# Side-chain swaps in an antibody against a four helix bundle protein

The target is a four helix bundle protein. The site on it combines helical surface with neighbouring loops, and it presents both charged and nonpolar side chains.

Target sequence: MESFEDLDVYQKLSELHLDIHRLTLTFPKFELHELGSQLRRSSNSIPANLAEGWNNKHINLYLEGINRALGELRETKHHLSIAYKKNYFPEEVYSKYVERCNECGRMLKGLERSLEKQKFTT

The binder is an antibody Fv, made of heavy-chain and light-chain variable domains whose CDR loops face the target.

Starting design: VH: QVQLVQSGAEVKKPGSSVKVSCKASGGTLILAATSWVRQAPGQGLEYLGWIILYEGYTKYNEKFKGRVTITADKSTSTAYMELSSLRSEDTAVYYCARTGPPFGMEVETMAYWGQGTMVTVSS VL: DVVMTQSPLSLPVTLGQPASISCRSSQSLVENSYDGVLYWFQQRPGQSPRRLIYKISNRSSGVPDRFSGSGSGTDFTLKISRVEAEDVGVYYCMQRAQSPYTFGQGTKLEIK

Structure prediction before any mutation:
Amino acid sequence: MESFEDLDVYQKLSELHLDIHRLTLTFPKFELHELGSQLRRSSNSIPANLAEGWNNKHINLYLEGINRALGELRETKHHLSIAYKKNYFPEEVYSKYVERCNECGRMLKGLERSLEKQKFTT
Amino acid sequence: QVQLVQSGAEVKKPGSSVKVSCKASGGTLILAATSWVRQAPGQGLEYLGWIILYEGYTKYNEKFKGRVTITADKSTSTAYMELSSLRSEDTAVYYCARTGPPFGMEVETMAYWGQGTMVTVSS
Amino acid sequence: DVVMTQSPLSLPVTLGQPASISCRSSQSLVENSYDGVLYWFQQRPGQSPRRLIYKISNRSSGVPDRFSGSGSGTDFTLKISRVEAEDVGVYYCMQRAQSPYTFGQGTKLEIK
């Protein structure tokens, strides 16, 4: 609770990005600066937006950070689906990343609901 | 081309466990996924689960989740399926099947199959 | 679980004639995935299964072009334009739209 780094969802999002970074390095070389670059950027932006908004004294700015993180999570899922359609990895790998994205999404929405409750009790 | 060689036939008593191995030669390890499927005598195919060999990430058929464990040894490119609390209805041929090579090739599930391992559960 | 129902379960065919195997799912497979999630496997007598068709209509490497797959939603078909002696065996469809993956009962193709 002393840093955004103490959030379980932040740790999972960071691990997700690092794994996605490694995944994109297996794509065809021309994708290094195309789909691979977009996927690395969007997946890193998820924890970055959460960190930027974390524990803001203006609770609506914290909520906005979560909202932006959820947006980048959806963009990351889009890029993963495109890479899968391009046959860059098998369904089993795709299923794993979709499941990890969905877990993180549920955790972000859980955090959002918790903050919305604080907003109404204060 | 990927070749899969499974461990030999086994005869087991009810209540015991069995561990079947599936060794792959060829193919890219980092994206490899191995599925396990069984076939009771005279019956159809039944899916058990899969593992991503390099990462150890697994997905199980919920019917077997409490009894099946799938593991891998990436240094030998070998997947393992262990089925516990064996019953007579677990008598079947157990197959492994693996994804093909990546990068615009057939990277789809169950592209290559092992020879099968007969597991017989009897008193 | 998604139930896959094959018909016919037994298919005697004269050499050189066409054969058709139907596979029907208990739920739409296309709506649960962005692209085809239906596979066809062939198991010759005494052998391991072999993947014939992936993603509804794509032939696996080494599969003759007399095999074709089609379908959408809940209804899928494997066709053999001219049956040959080596086509004898059992054919299974499989869905991967939902966990667990499930197979049809199998269709035994025989030469009459």
């Amino acid at each position: 609770m002393e840093s955004f780094e103490d959030l379980d969802v932040y740790q999972k999002l960071s691990e997700l990005h690092l794994d996605i970074h490694r995944l994109t390095l297996t794509f065809p070389k021309f994708e290094l600066h195309e789909l691979g670059s977009q996927l690395r950027r969007s997946s890193n932006s998820i924890p970055a937006n959460l960190a930027e908004g974390w524990n803001n004294k203006h609770i609506n700015l914290y909520l906005e950070g979560i909202n932006r993180a959820l947006g980048e999570l959806r963009e990351t899922k889009h890029h993963l689906s495109i890479a899968y359609k391009k046959n860059y990895f098998p369904e089993e790998v795709y299923s794993k990343y979709v499941e990890r994205c969905n877990e993180c999404g549920r955790m972000l929405k859980g955090l959002e609901r918790s903050l919305e409750k604080q907003k109404f009790t204060t | 081309q990927v070749q899969l060689v499974q461990s030999g036939a086994e005869v087991k008593k009810p209540g015991s466990s069995v561990k079947v191995s599936c060794k792959a030669s060829g193919g890219t390890l980092i994206l490899a996924a191995t599925s396990w499927v069984r076939q009771a005598p005279g019956q159809g195919l039944e899916y058990l689960g899969w593992i991503i060999l390099y990462e150890g990430y697994t997905k199980y058929n919920e019917k077997f989740k409490g009894r099946v464990t799938i593991t891998a040894d990436k240094s030998t490119s070998t997947a393992y399926m262990e089925l516990s609390s064996l019953r007579s209805e677990d008598t079947a041929v157990y197959y492994c099947a693996r994804t093909g090579p990546p990068f615009g090739m057939e990277v789809e599930t169950m592209a290559y199959w092992g020879q099968g391992t007969m597991v017989t559960v009897s008193s | 679980d998604v139930v896959m129902t094959q018909s016919p379960l037994s298919l005697p065919v004269t050499l050189g004639q066409p054969a058709s195997i139907s596979c029907r799912s208990s739920q739409s497979l296309v709506e649960n995935s962005y692209d085809g999630v239906l596979y066809w496997f062939q198991q010759r007598p005494g052998q391991s299964p072999r993947r014939l068709i992936y993603k509804i209509s794509n032939r696996s490497s080494g599969v003759p072009d007399r095999f074709s797959g089609s379908g959408s939603g809940t209804d899928f078909t494997l066709k053999i334009s001219r049956v040959e002696a080596e086509d004898v065996g059992v054919y299974y469809c499989m869905q991967r739209a939902q966990s667990p993956y499930t197979f049809g009962q199998g269709t035994k193709l025989e030469i009459k």

Residues are numbered sequentially along each chain, not by an antibody convention. All structures and outcomes here come from computational predictions of the interface, not from measurements. Each design is made from, and compared with, the best one so far, called the baseline.

## Light-chain Arg96 to Met

Light-chain Arg96, in CDR-L3, lies against target Glu91 and forms a salt bridge with it. Should we worry that a swap to Met might wreck binding?

Result: Yes, binding is predicted to worsen, and Arg stays. The variant has no reliably modelled position on the target. Met may suffer because it offers no polar partner for the carboxylate of target Glu91.

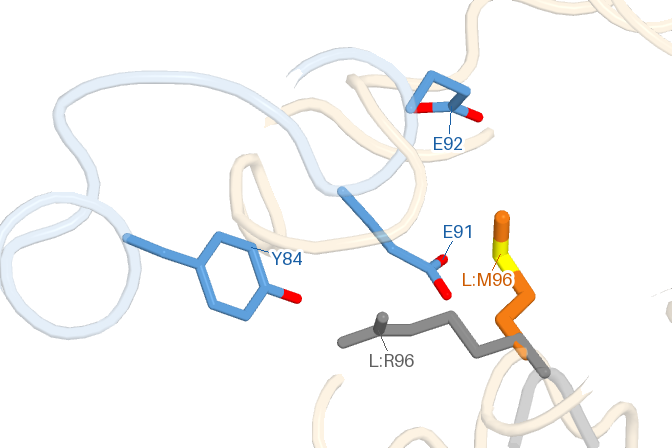
Light-chain Arg96 to Met is overlaid on the earlier pose, with the old side chain gray, the new one orange, and target Tyr84, Glu91 and Glu92 blue. These views use one predicted model apiece and draw its polar contacts as dashes; a bond that most other predictions lack is treated as absent in the text.

## Heavy-chain Val107 to Ala

Heavy-chain Val107, in CDR-H3, rests against target Phe89 and Pro90. Would the Ala variant outcompete the baseline for the target?

Result: Plausibly not; they are predicted to be evenly matched, so Val stays. Ala only grazes target Pro90, and heavy-chain Tyr57 loses its hydrogen bond to target Glu99. These contacts seem to contribute little in this setting.

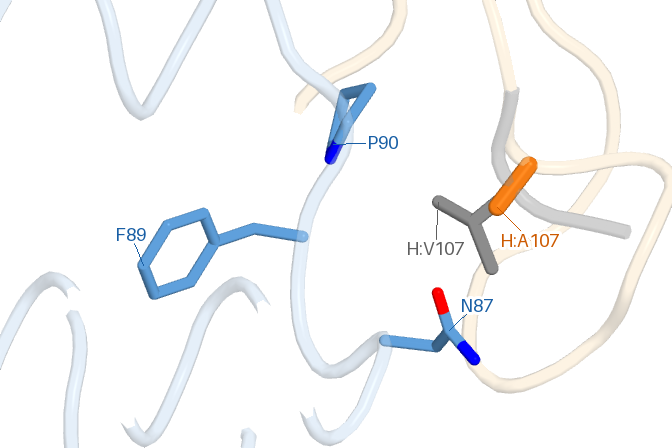
Heavy-chain Val107 to Ala is shown with target Asn87, Phe89 and Pro90.

## Heavy-chain Thr99 to Glu

Heavy-chain Thr99, in CDR-H3, sits against target Pro90. Would you expect Glu here to loosen the binder's hold?

Result: Yes, the predicted hold loosens, and Thr stays. No dependable binding arrangement emerges. A longer, charged side chain probably fits poorly against the nonpolar proline ring.

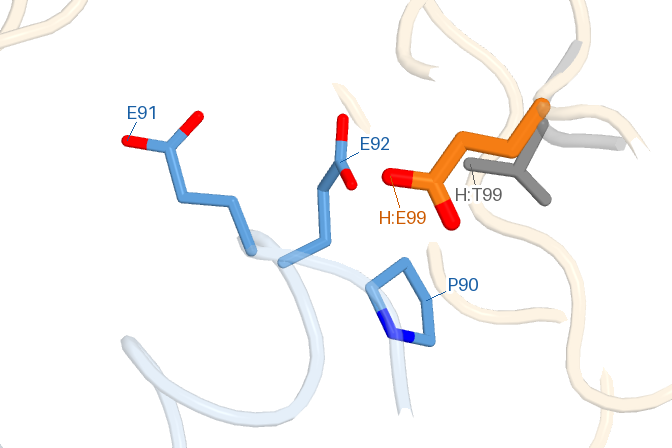
Heavy-chain Thr99 to Glu is overlaid on the earlier pose beside target Pro90, Glu91 and Glu92.

## Heavy-chain Lys59 to Asn

Heavy-chain Lys59, in CDR-H2, only brushes target Glu99. Is there reason to fear a swap to Asn?

Result: Yes, binding is predicted to worsen, so Lys stays. The variant's placement is uncertain. So faint a contact does not explain the loss, though Lys may supply a charge attraction that neutral Asn cannot.

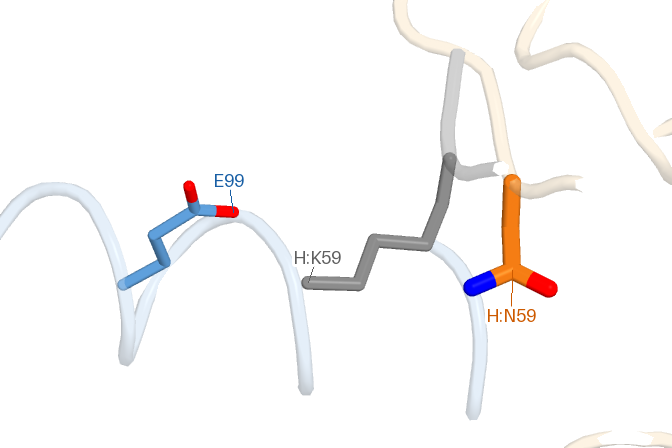
Heavy-chain Lys59 to Asn is shown with target Glu99.

## Heavy-chain Tyr57 to His and light-chain Tyr34 to Lys

Heavy-chain Tyr57, in CDR-H2, lies along target Lys96 and hydrogen-bonds to target Glu99. Light-chain Tyr34, in CDR-L1, leans on target Lys85. Would a design with His and Lys in their respective places outcompete the baseline?

Result: No, it is predicted to lose, and neither swap is kept. The complex cannot be modelled with confidence. His may not reach as far as Tyr, and the new Lys may repel target Lys85, but their effects cannot be separated.

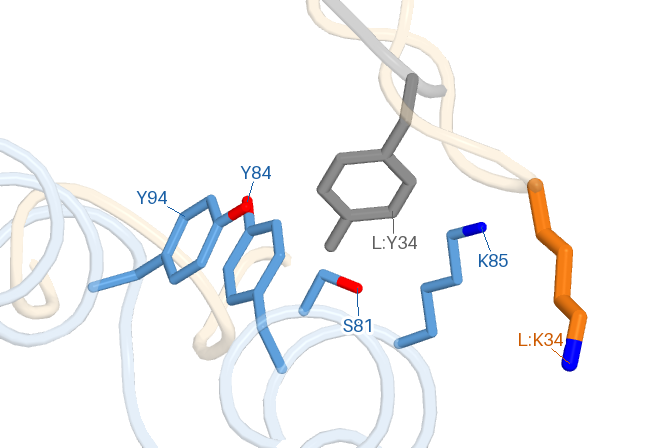
Light-chain Tyr34 to Lys is overlaid on the earlier pose near target Ser81, Tyr84, Lys85 and Tyr94.

## Light-chain Arg96 to Ser

Light-chain Arg96 reaches from CDR-L3 to make its salt bridge with target Glu91. Would you expect a swap to Ser to loosen the hold?

Result: No, the predicted hold tightens greatly, and this design becomes the baseline. Ser hydrogen-bonds to target Glu91. Light-chain Tyr39 and Tyr101 settle against target Glu91 and Glu92 respectively, and the backbone of heavy-chain Phe103 gains a hydrogen bond to that of target Asn87. Heavy-chain Glu55 loses its close packing with target Lys96.

A small hydroxyl side chain plausibly keeps a polar link while letting neighbouring residues approach. That would also fit the result for Met, which is long and lacks a hydrogen-bond donor.

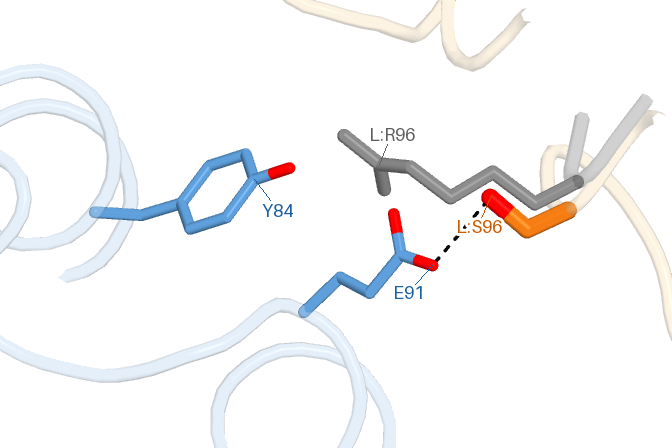
Light-chain Arg96 to Ser is shown with target Tyr84 and Glu91.

## Heavy-chain Thr109 to Ile and light-chain Ser96 to Asp

Heavy-chain Thr109, in CDR-H3, hydrogen-bonds to target Glu92, as light-chain Ser96 does to target Glu91. Should we worry about swapping them to Ile and Asp respectively?

Result: Yes, binding is predicted to worsen sharply, and both swaps are dropped. No trustworthy pose is found. Each swap removes a hydroxyl that serves a target glutamate, and Asp adds a like charge, so either or both could be responsible.

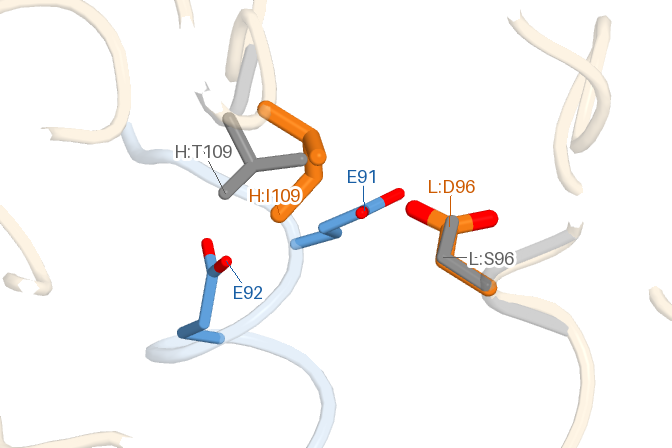
Heavy-chain Thr109 to Ile and light-chain Ser96 to Asp are overlaid on the earlier pose beside target Glu91 and Glu92.

## Light-chain Tyr101 to Arg

Light-chain Tyr101, in CDR-L3, touches target Glu92 and hydrogen-bonds to it. Would the Arg variant outcompete the baseline?

Result: Plausibly not; they look evenly matched in the prediction, and Tyr stays. Arg forms salt bridges with target Glu91 and Glu92. Light-chain Lys55 gains contacts with target Tyr84 and Asn87, and heavy-chain Ile52 with target Glu92. However, heavy-chain Phe103 loses its links to target Asn87 and Tyr88, and light-chain Tyr34 leaves target Lys85. The gains and losses may cancel.

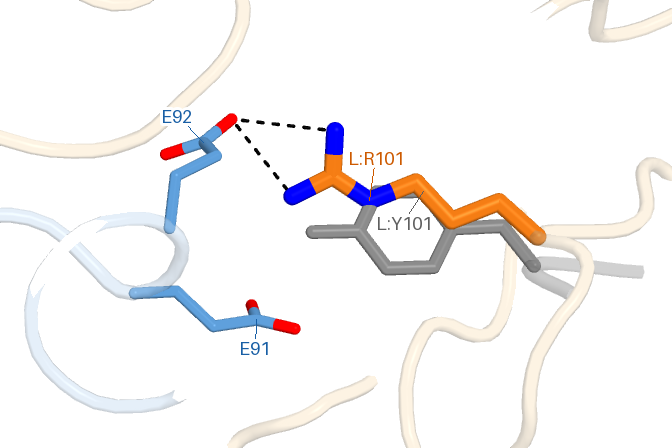
Light-chain Tyr101 to Arg is shown with target Glu91 and Glu92.

## Heavy-chain Glu55 to Trp

Heavy-chain Glu55, in CDR-H2, forms a salt bridge with target Lys96. Would you expect Trp here to loosen the hold?

Result: Yes, the predicted hold loosens greatly, so the baseline stands. Where the variant would sit is unclear. Trp removes the negative charge facing the lysine, and its bulky ring may also be hard to accommodate.

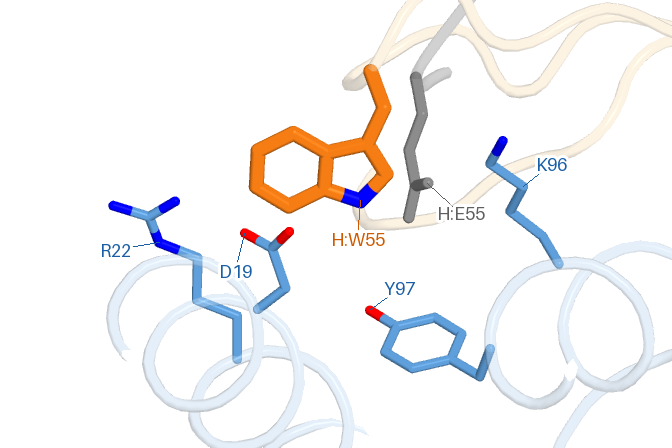
Heavy-chain Glu55 to Trp is shown with target Asp19, Arg22, Lys96 and Tyr97.

## Heavy-chain Ile52 to Ser

Heavy-chain Ile52, in CDR-H2, nestles against target Val93 and Lys96. Should we worry that Ser might wreck binding?

Result: Yes, predicted binding is far worse, and Ile stays. Modelling gives no convincing complex. Small, polar Ser probably cannot replace the nonpolar contact that Ile makes with the valine and the lysine's hydrocarbon stem.

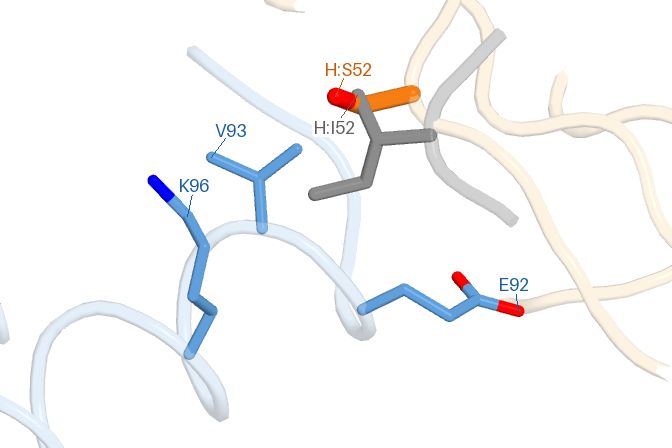
Heavy-chain Ile52 to Ser is shown with target Glu92, Val93 and Lys96.

## Heavy-chain Gly104 to Thr

Heavy-chain Gly104, in CDR-H3, makes only glancing contact with target Asn87. Would the Thr variant outcompete the baseline?

Result: Yes, it is predicted to, and it becomes the baseline. Thr also just skims target Asn87, while heavy-chain Leu31 loses contact with target Val93. The contacts do not explain the gain. One possibility is that replacing flexible Gly steadies the loop.

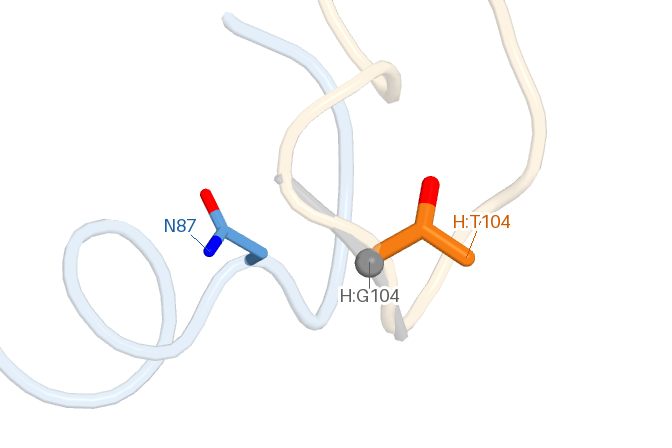
Heavy-chain Gly104 to Thr is shown with target Asn87.

## Light-chain Tyr34 to Pro

Light-chain Tyr34 rests against target Lys85. Would you expect Pro at this CDR-L1 position to loosen the hold?

Result: No, the predicted hold is about unchanged, and Tyr stays. Pro lies against target Tyr84 and Tyr94 instead, apparently trading one patch of contact for another of similar value.

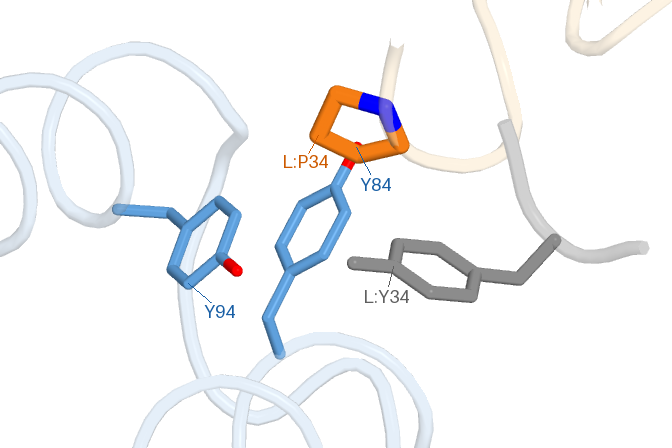
Light-chain Tyr34 to Pro is shown near target Tyr84 and Tyr94, with the old binder overlaid on the new pose.

## Heavy-chain Glu55 to Asp and Met105 to Pro

Heavy-chain Glu55 pairs its charge with target Lys96, while heavy-chain Met105, in CDR-H3, hardly reaches target Asn87. Is there reason to fear swapping them to Asp and Pro respectively?

Result: No, binding is predicted to improve, and both swaps enter the baseline. Asp keeps the salt bridge, and Pro remains at the fringe of target Asn87, so the contacts offer no clear explanation. A shorter acid or a stiffer loop might help, but neither swap is tested alone.

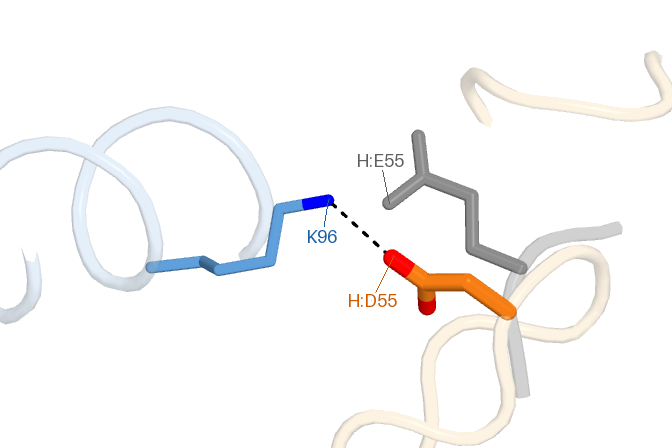
Heavy-chain Glu55 to Asp is shown with target Lys96.

## Heavy-chain Ser35 to Glu

Heavy-chain Ser35, in CDR-H1, is just within reach of target Glu92. Would the Glu variant outcompete the baseline?

Result: No, it is predicted to lose by a wide margin, and Ser stays. The new carboxylate sits close to target Glu92, making repulsion the likely cause. Heavy-chain Phe103 loses contact with target Thr26, and heavy-chain Glu108 with target Tyr84. New links from heavy-chain Thr109 to target Glu91 and from light-chain Lys55 to target Tyr84 apparently fail to compensate.

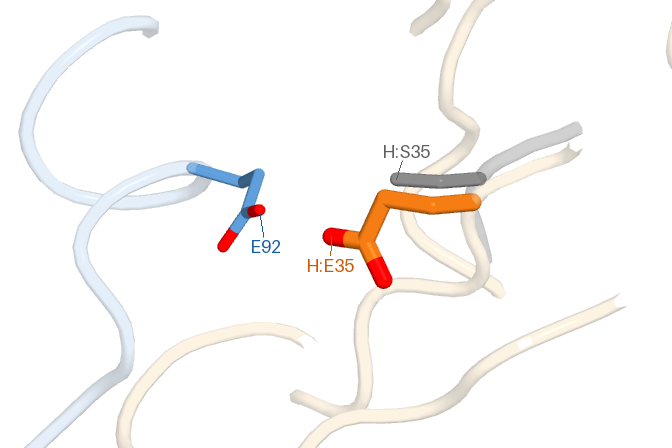
Heavy-chain Ser35 to Glu is shown with target Glu92.

## Heavy-chain Thr109 to Leu and light-chain Tyr34 to Phe

Heavy-chain Thr109 hydrogen-bonds to target Glu92, and light-chain Tyr34 contacts target Lys85. Would you expect Leu and Phe in their respective places to loosen the hold?

Result: Yes, the modelled hold loosens, and neither swap is kept. Leu only grazes target Glu91 and Glu92, the new Phe brushes target Tyr94, and heavy-chain Phe103 leaves target Thr26. The lost hydrogen bond is a plausible cause, as in the design with Ile at heavy-chain 109, but both designs carry a second swap.

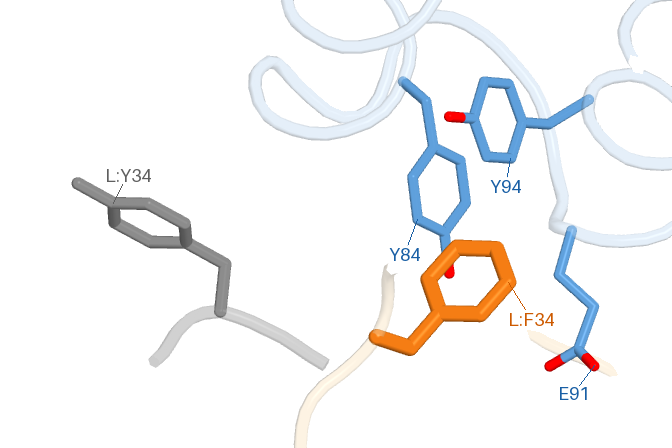
Light-chain Tyr34 to Phe is shown near target Tyr84, Glu91 and Tyr94, with the old binder overlaid on the new pose.

## Heavy-chain Val107 to Gly and light-chain Asp35 to Phe

Heavy-chain Val107 now lies against target Asn87, Phe89 and Pro90. Light-chain Asp35, in CDR-L1, has no consistent target partner. Should we worry about swapping them to Gly and Phe respectively?

Result: Yes, binding is predicted to worsen, so the baseline stands. The new Phe meets target Tyr94, but Gly retains only a faint touch on target Pro90. Heavy-chain Phe103 trades its backbone hydrogen bond with target Asn87 for packing and leaves target Thr26, while heavy-chain Glu108 loses its hydrogen bond to target Tyr84. Since Ala is tolerated in an earlier baseline, Gly's flexibility may matter more than its size, though the light-chain swap could also be responsible.

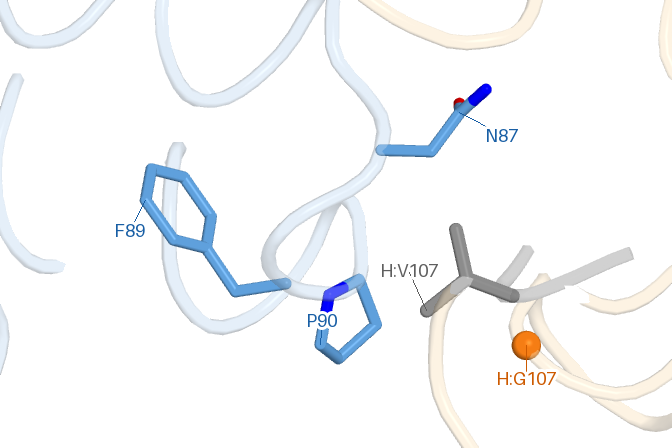
Heavy-chain Val107 to Gly is shown with target Asn87, Phe89 and Pro90.

## Heavy-chain Thr99 to Arg

Heavy-chain Thr99 still sits against target Pro90. Would the Arg variant outcompete the baseline?

Result: No, it is predicted to lose heavily, and Thr stays. The variant cannot be placed reliably. Because Glu and Arg both fare poorly despite opposite charges, this spot probably needs a compact, uncharged side chain.

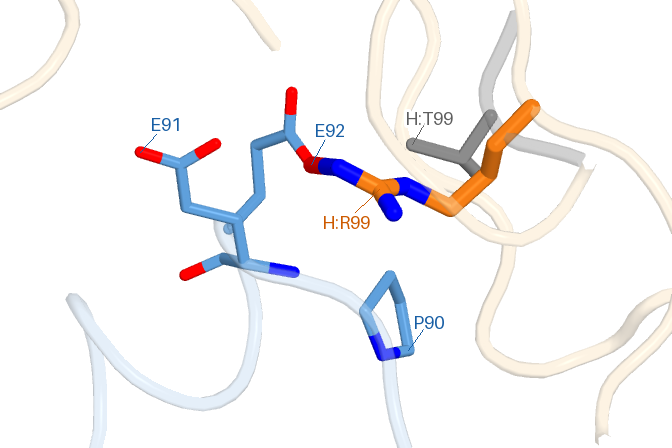
Heavy-chain Thr99 to Arg is overlaid on the earlier pose beside target Pro90, Glu91 and Glu92.

## Light-chain Arg96 to Ser with heavy-chain Glu55 to Asp, Gly104 to Thr and Met105 to Pro

The best design overall carries these swaps. It is predicted to bind far better than the start, and its interface is modelled with confidence.

Final design: VH: QVQLVQSGAEVKKPGSSVKVSCKASGGTLILAATSWVRQAPGQGLEYLGWIILYDGYTKYNEKFKGRVTITADKSTSTAYMELSSLRSEDTAVYYCARTGPPFTPEVETMAYWGQGTMVTVSS VL: DVVMTQSPLSLPVTLGQPASISCRSSQSLVENSYDGVLYWFQQRPGQSPRRLIYKISNRSSGVPDRFSGSGSGTDFTLKISRVEAEDVGVYYCMQSAQSPYTFGQGTKLEIK

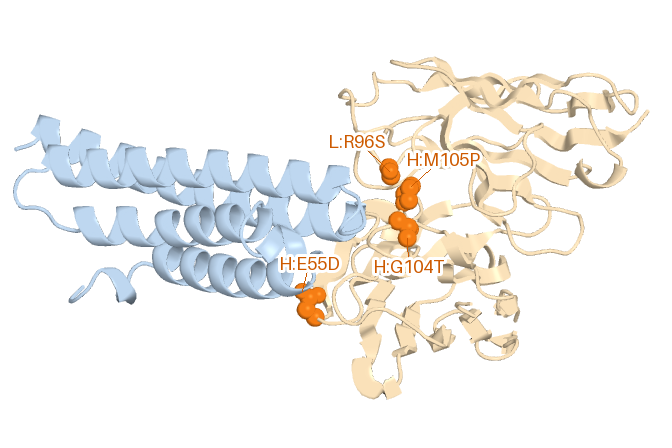
The whole final complex shows the target in pale blue and the binder in pale orange, with side chains that differ from the start as orange spheres.

## What this target wants from a binder

Around target Glu91 and Glu92, the predictions favor hydrogen-bond donors. Light-chain Ser96 and Tyr39 serve the first, and heavy-chain Thr109 and light-chain Tyr101 the second. Salt bridges are not automatically better: Ser far outdoes Arg at light-chain 96, and Arg only matches Tyr at light-chain 101. Farther along the target helix, complementary charges are favored, with heavy-chain Asp55 facing target Lys96 and heavy-chain Lys59 facing target Glu99.

For packing, the predictions favor nonpolar heavy-chain Ile52 against target Val93 and Lys96, and compact heavy-chain Thr99 against target Pro90. Aromatic heavy-chain Phe103 covers target Thr26, Phe27, Pro28 and Tyr88, though no swap tests it. Thr is preferred to Gly at heavy-chain 104, while heavy-chain 107 tolerates Ala and light-chain 34 tolerates Pro.

The predictions argue against an acid at heavy-chain 35, long charged residues at heavy-chain 99, Met at light-chain 96, and giving up the nonpolar bulk at heavy-chain 52 or the charges at heavy-chain 55 and 59. Less certainly, since the evidence comes from paired swaps, they also disfavor an acid at light-chain 96, Gly at heavy-chain 107 and a nonpolar residue at heavy-chain 109.